A nanobody against a bacterial ferredoxin domain, one round at a time

Let's begin with a tryptophan. It sits on a helix near the end of our target, a bacterial (2Fe-2S) ferredoxin domain-containing protein, and its ring offers a partner both a broad nonpolar face and a hydrogen bond donor. That partner, today, is a nanobody.

Here is the target: MGKKLYDVAMVLVDSQTCKVAVFVCVNDRQTERASCAKVGGLEFYQQLKEKVKTLGLYNTHWITRTGCLGFCNSVGTTVAVFKKGQDPIWYNEVKMEHLETIWKEITS

And here is the nanobody we start from: QVQLQESGGGLVQAGGSLRLSCAASGSIDSDYAMGWYRQAPGKQRELVAVIYNDIINYADSVKGRFTISRDNAKNTVYLQMDSLRPEDTAVYYCNALNLLSPYYNYWGQGTQVTVSS

Backbone model:
Amino acid sequence: MGKKLYDVAMVLVDSQTCKVAVFVCVNDRQTERASCAKVGGLEFYQQLKEKVKTLGLYNTHWITRTGCLGFCNSVGTTVAVFKKGQDPIWYNEVKMEHLETIWKEITS
Amino acid sequence: QVQLQESGGGLVQAGGSLRLSCAASGSIDSDYAMGWYRQAPGKQRELVAVIYNDIINYADSVKGRFTISRDNAKNTVYLQMDSLRPEDTAVYYCNALNLLSPYYNYWGQGTQVTVSS
Repeated sequence: MGKKLYDVAMVLVDSQTCKVAVFVCVNDRQTERASCAKVGGLEFYQQLKEKVKTLGLYNTHWITRTGCLGFCNSVGTTVAVFKKGQDPIWYNEVKMEHLETIWKEITS
Repeated sequence: QVQLQESGGGLVQAGGSLRLSCAASGSIDSDYAMGWYRQAPGKQRELVAVIYNDIINYADSVKGRFTISRDNAKNTVYLQMDSLRPEDTAVYYCNALNLLSPYYNYWGQGTQVTVSS
């Protein structure tokens, strides 16, 4: 939802309700090269999204799946956490065993 | 084992106020989301309010009228309901939910709230 600016071909949106933006790499390379999809990025994204949905927090806690965030590897996915008023936190080599840790970070 | 007991329901005129309480017997820590749900006759149970650590979320229909709070020392969660409307009439259920491993989901037996016009 946005307001169209005078003489500009784009609009502003109101993001003031967002308290946490989380980016989960689900990049999928259709090659033998490492990608976040090959190491469970989509499943990790889905689990976070479902928890946010269960608590009704999707207006304040935005979980976004992304293409490459620059850290694709054969071990785990990349998760970036942007909390309002704080420096962003970047996790790499993220696996499902890290779900509880990242969830607690997102909801602290 | 956690058991939840709601209290504070009753009959009230539109525009009035009620305060619901939910006392938990058993260990409830900060990993539990505590919440209030309601179910009107012929409708599905719906989220009213949830409190989880410092996070509070309300259904759009109750924002600005209801306030959830938690007293960890008393192991109790409250729902202050102000500016009540007839459409708030429902059975109100307390919920304690641990979304982390191990998963636990506990419900109270419910308390009736009836708002007369």

Every structure and every effect on binding that I describe is a computed prediction, presumably a sensible guess, and none is a measurement. Residues are numbered straight along each chain, with no antibody numbering scheme.

Our tryptophan is target W103, in a helical stretch with L99, E100 and T107. Another target helix carries K51, T54 and L55 and leads into a loop with G56 and L57, followed by H61 on a strand.

In the starting nanobody's CDR2, Y52 rests against target L55, W103 and T107 and hydrogen bonds to the tryptophan. Binder I55 meets target L57, H61 and T107, while binder N57 hydrogen bonds to the target backbone at L55 and G56. In CDR3, binder L99 lies against target T54 and L55, and binder L100 against target E100, W103 and K104. Some labels occur in both chains, so listen for which one I mean. Each round edits the best design so far and is judged against it.

Round one is N53->G, in CDR2, and predicted affinity increases. The asparagine only grazes target T107, and the glycine makes no lasting contact at all, so the contacts don't explain the gain. We carry G53 forward.

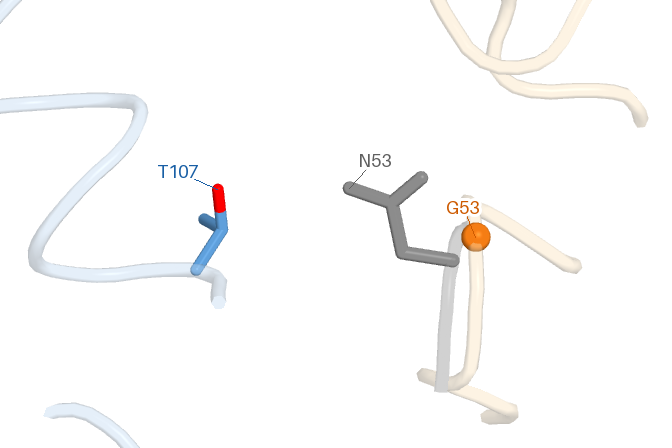
Binder edit N53->G near target T107, with the old side chain in gray, the new one in orange and target residues in blue. The close-ups each come from a single predicted structure, whose polar contacts are dashed; the text follows the consensus of the predictions, so the two can differ.

Round two takes us to CDR3 with L97->Q, and predicted affinity is essentially unchanged. Leucine and glutamine both just brush target T54. The position seems peripheral enough that a nonpolar and a polar side chain serve about equally. The best design so far stays as it is.

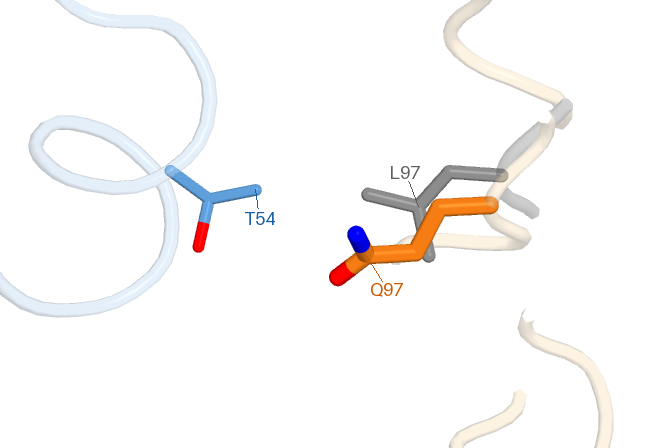
Binder edit L97->Q beside target T54.

In round three we have I55->L/L97->Q, and this design is predicted to bind more tightly. In the best design so far, binder I55 contacts target L57 and T107 but no longer H61. Leucine keeps those contacts and reaches the histidine again, while binder Q97 remains at the fringe of target T54. Because the glutamine alone makes little difference, the leucine is the likely source of the gain. It has the same atoms as isoleucine but branches farther from the backbone, which may fit this surface better. Both edits go forward.

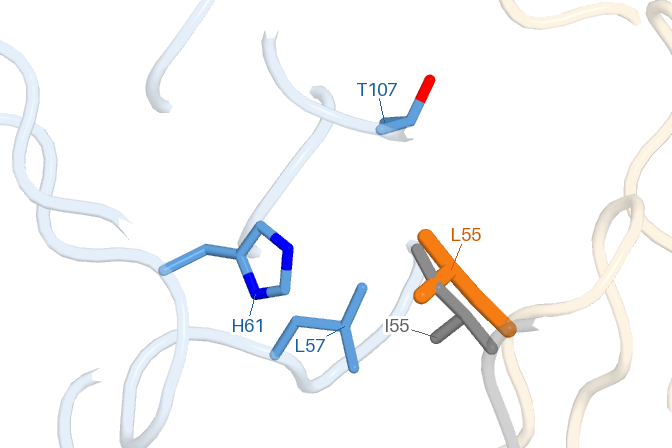
Binder edit I55->L among target L57, H61 and T107.

With L100->A in CDR3, round four, predicted affinity decreases. The leucine sits against target E100 and W103, whereas alanine only skims target K51 and E100 and loses the tryptophan. A methyl group is probably too short to cover that ring. Binder D31 also stops sitting close to the like-charged target E100, but any relief from that is evidently not enough. We keep the leucine.

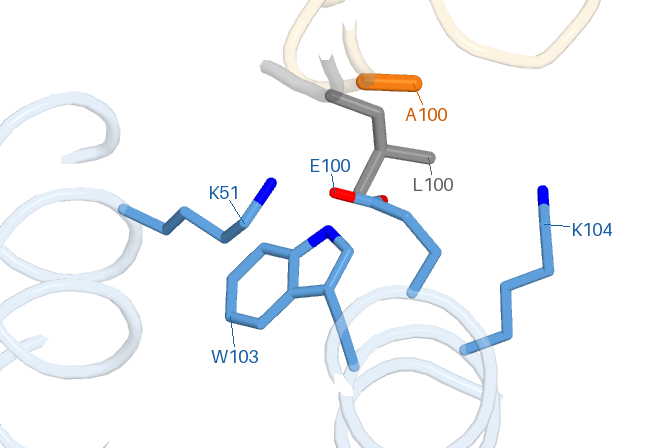
Binder edit L100->A with target K51, E100, W103 and K104.

Round five puts a larger residue in the same place, L100->Y, and the design is predicted to bind far more weakly. Where leucine lies against target E100 and W103, the tyrosine variant cannot be placed reliably, so we have no new contacts to read. My guess is that a rigid ring with a polar tip is hard to accommodate here. The edit is dropped.

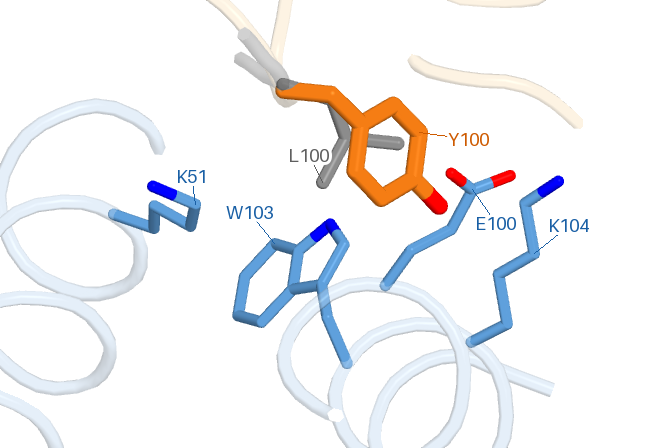
Binder edit L100->Y, laid onto the earlier design's pose, with target K51, E100, W103 and K104.

Round six pairs a CDR2 edit with a CDR3 edit, V50->G/L99->V, and predicted affinity decreases sharply. Both original residues contact target L55, and binder L99 also meets target T54 and makes a backbone hydrogen bond with target K51. After the edits, no dependable arrangement of the complex emerges. Shrinking both side chains plausibly uncovers target L55, though we can't divide the loss between them. Neither is kept.

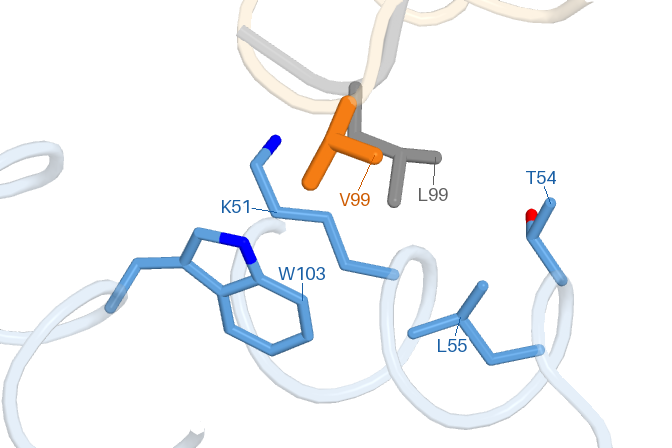
Binder edit L99->V, superimposed on the earlier design's pose, with target K51, T54, L55 and W103.

For round seven, Y52->Q/L55->K in CDR2, the nanobody is predicted to bind much more weakly. Think of what is being replaced. Binder Y52 spans both helices, touching target L55, W103 and T107 and hydrogen bonding to W103, and binder L55 covers target L57, H61 and T107. How the variant would sit is uncertain. An amide and a charged amine are probably poor substitutes on this largely nonpolar patch, but either edit could be responsible. We discard both.

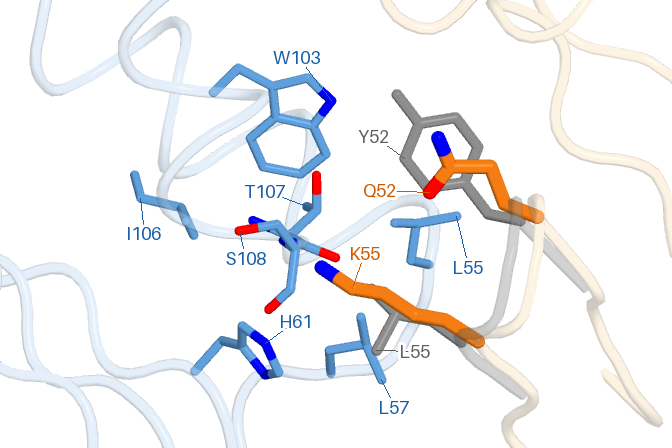
Binder edits Y52->Q/L55->K, laid onto the earlier design's pose, with target residues including L55, L57, H61, W103 and T107.

Round eight is a single edit, L99->N, and it brings a large decrease in predicted affinity. The leucine has its backbone hydrogen bond with target K51 and its side chain against target T54 and L55; with asparagine, the prediction settles on no trustworthy binding mode. These two side chains are broadly similar in shape, so polarity is the natural suspect. Burying an amide costs its hydrogen bonds to water, and a target leucine side chain offers none in return. Binder L99 stays.

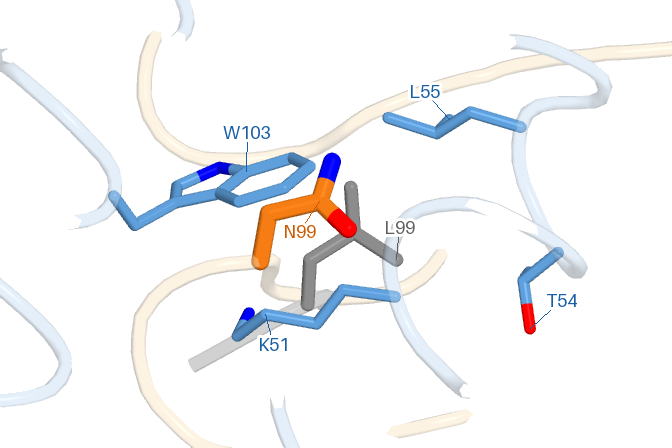
Binder edit L99->N with target K51, T54, L55 and W103.

In round nine, Q97->H/L99->Q, the design is predicted to bind far more weakly. We can't tell where the new side chains would lie, because the complex is too uncertain. Beforehand, binder Q97 hardly reaches target T54, while binder L99 engages target K51, T54 and L55. Given the asparagine result, I suspect the amide at position 99, although the histidine isn't tested alone. Both edits are set aside.

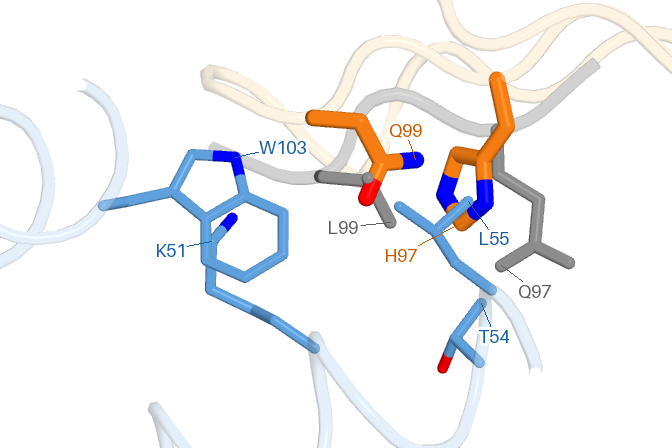
Binder edits Q97->H/L99->Q with target K51, T54, L55 and W103.

Back in CDR2, round ten is L55->N/N57->T, and predicted affinity decreases steeply. Binder L55 ordinarily lies against target L57, H61 and T107. Binder N57 nestles against target G56 and L57 and hydrogen bonds to the backbone of target L55 and G56. The variant has no convincing placement. It may suffer from a polar group at position 55, from threonine's shorter reach at position 57, or from both. We retain neither.

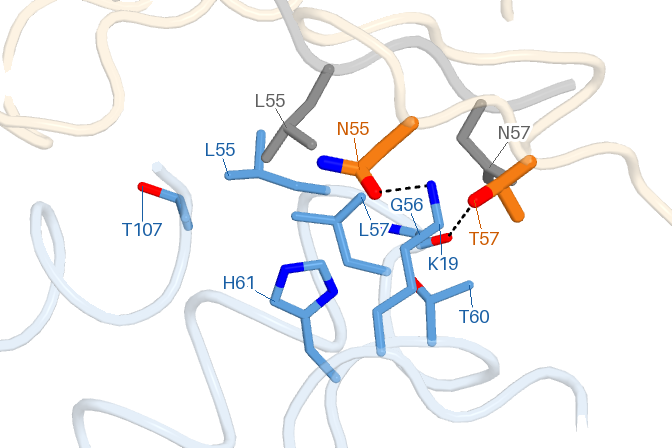
Binder edits L55->N/N57->T with target residues including L55, G56, L57, H61 and T107.

Round eleven adds just one carbon to CDR2, V50->I, and predicted affinity increases. Valine contacts target L55, and so does isoleucine, so no new partner accounts for this. Presumably the longer side chain fills the space beside that leucine more snugly. I50 joins the best design so far.

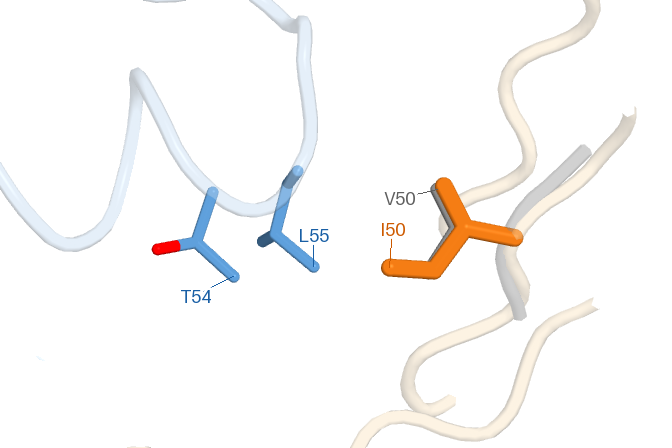
Binder edit V50->I next to target T54 and L55.

With L100->Q in round twelve, the nanobody is predicted to bind much more weakly. Leucine contacts both target E100 and W103, and glutamine keeps only the glutamate. As with alanine, the tryptophan contact disappears, yet glutamine has plenty of length. That suggests this position needs nonpolar character as well as reach. We leave the glutamine behind.

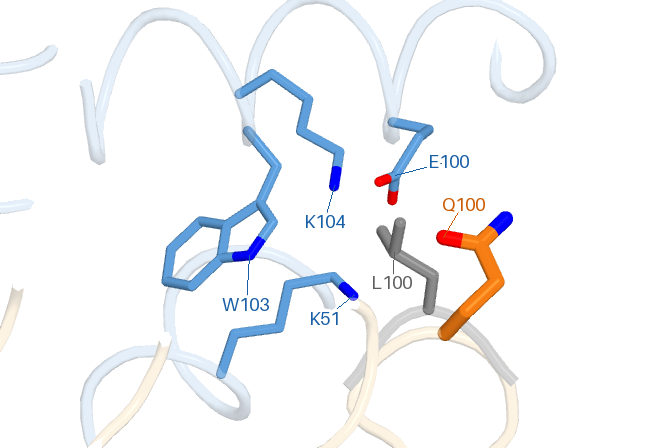
Binder edit L100->Q with target K51, E100, W103 and K104.

Round thirteen is L99->P, and predicted affinity decreases. By now binder L99 touches target W103 as well as T54 and L55. Proline preserves the backbone hydrogen bond with target K51 and the contacts with target L55 and W103, but gives up T54. The effects spread, too: binder N57 loses its hydrogen bond to the target L55 backbone and its contact with target L57, and binder D31 is no longer close to target E100. Perhaps the rigid ring shifts how the whole nanobody sits, while its nonpolar surface makes it less costly than asparagine. We stay with leucine.

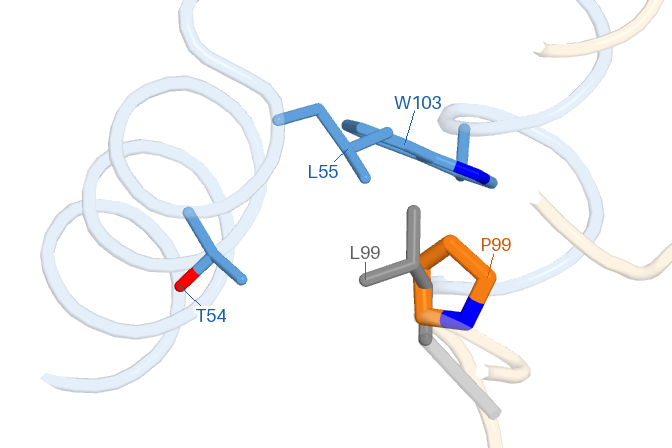
Binder edit L99->P with target T54, L55 and W103.

Round fourteen brings in CDR1 with D31->S/L100->P, and the design is predicted to bind far more weakly. Binder D31 has mixed surroundings, forming a salt bridge with target K104 while sitting near the negative target E100, and binder L100 lies against target E100 and W103. The variant yields no reliable complex. Serine removes the charge, and proline shortens the side chain's reach and constrains the loop, but we can't separate those effects. Neither edit goes forward.

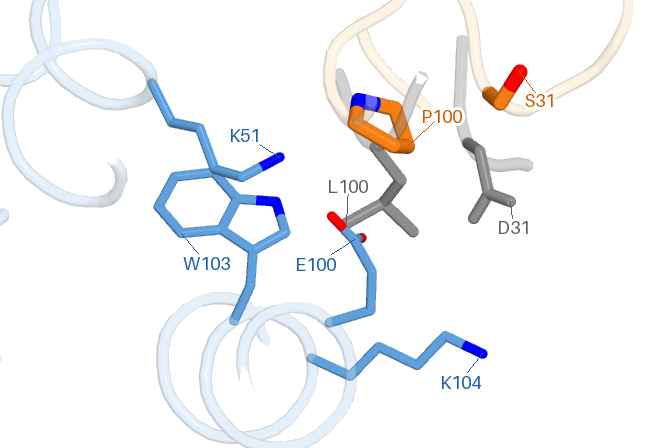
Binder edits D31->S/L100->P with target K51, E100, W103 and K104.

Round fifteen changes the same positions, D31->R/L100->M, and the design is predicted to bind more tightly. Arginine gives up the aspartate's salt bridge with target K104 and forms one with target E100, turning a likely repulsion into an attraction. Methionine keeps leucine's contacts with target E100 and W103 and extends to target K51 and L99. Being nonpolar, unbranched and flexible, it may follow this surface in a way the other replacements cannot. Both explanations are plausible, and neither edit is tested alone, so the credit belongs to the pair. We keep both.

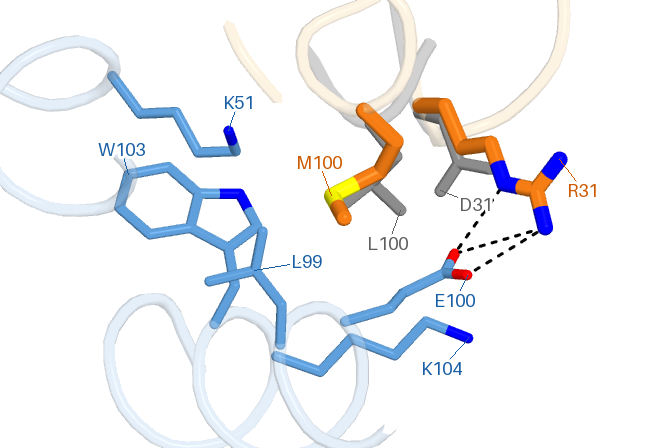
Binder edits D31->R/L100->M with target K51, L99, E100, W103 and K104.

In round sixteen, G53->N restores the starting residue, and predicted affinity stays about the same. Neither residue holds a persistent contact with the target. Whatever favors glycine in round one therefore seems to depend on the rest of the design. G53 remains.

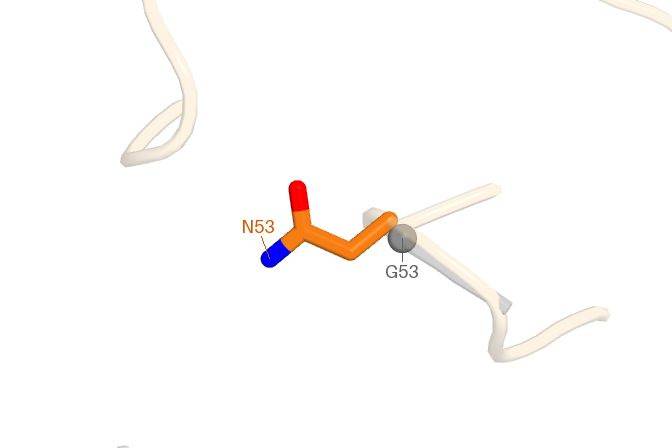
Binder edit G53->N, with no target residue close enough to be drawn.

Round seventeen removes a CDR2 side chain, N57->G, and predicted affinity decreases. The asparagine hydrogen bonds to the backbone of target L55 and G56 and fits against target G56 and L57. Glycine loses those hydrogen bonds and makes only glancing contact. Where a helix gives way to a loop, backbone groups are often left without partners, which is probably why an amide suits this spot. We keep N57.

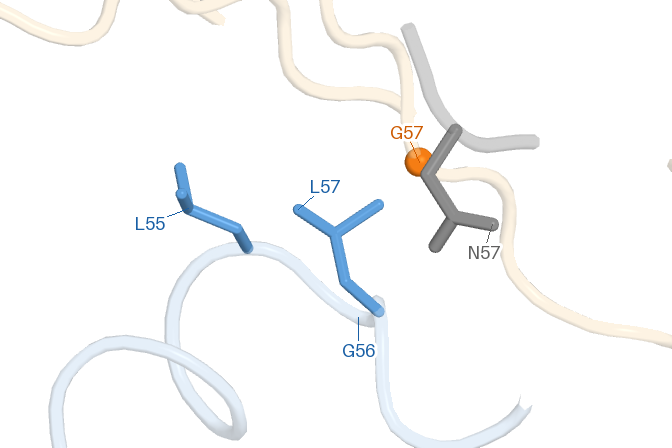
Binder edit N57->G with target L55, G56 and L57.

So the best design overall is the one from round fifteen, which differs from the start by D31->R/V50->I/N53->G/I55->L/L97->Q/L100->M. It is predicted to bind far more tightly than the starting nanobody, although confidence in its modelled interface is only moderate.

Here is its sequence: QVQLQESGGGLVQAGGSLRLSCAASGSIDSRYAMGWYRQAPGKQRELVAIIYGDLINYADSVKGRFTISRDNAKNTVYLQMDSLRPEDTAVYYCNAQNLMSPYYNYWGQGTQVTVSS

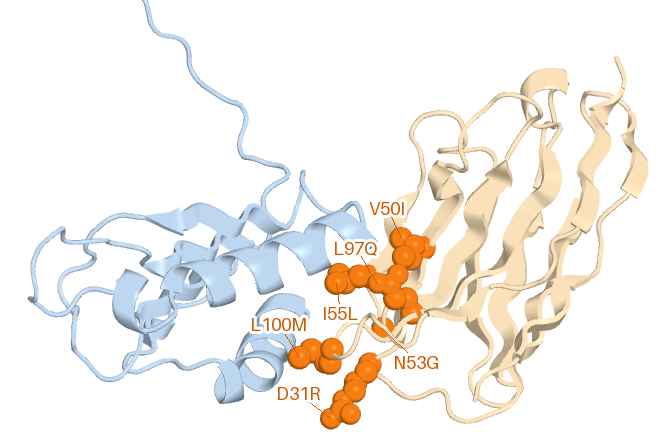
The whole final complex, with the target in pale blue, the binder in pale orange and the side chains that differ from the start as orange spheres.

What, then, does this target want from a binder? The predictions favor well-fitted nonpolar cover over target L55 and W103. On the nanobody, that means isoleucine at 50, leucine at 99, and leucine or methionine at 100, along with the tyrosine at 52 that spans the helices and hydrogen bonds to the tryptophan. Beside that core, they favor leucine at binder position 55, against target L57, H61 and T107, and asparagine at binder position 57 to pair with the target backbone. Arginine at binder position 31, facing target E100, is favored in combination with methionine at 100. Binder positions 53 and 97 contribute little direct contact and look more forgiving.

The predictions argue against amides or proline at binder position 99, against a tiny side chain, an amide or a bulky tyrosine at 100, and against stripping the side chain from 57. On the less direct evidence of paired edits, they also discourage glycine at 50, glutamine at 52, polar or charged residues at 55, valine at 99 and proline at 100. In short, the favored binder keeps the target's leucines and tryptophan covered with side chains that fit, and places its polar groups where the target has a partner for them.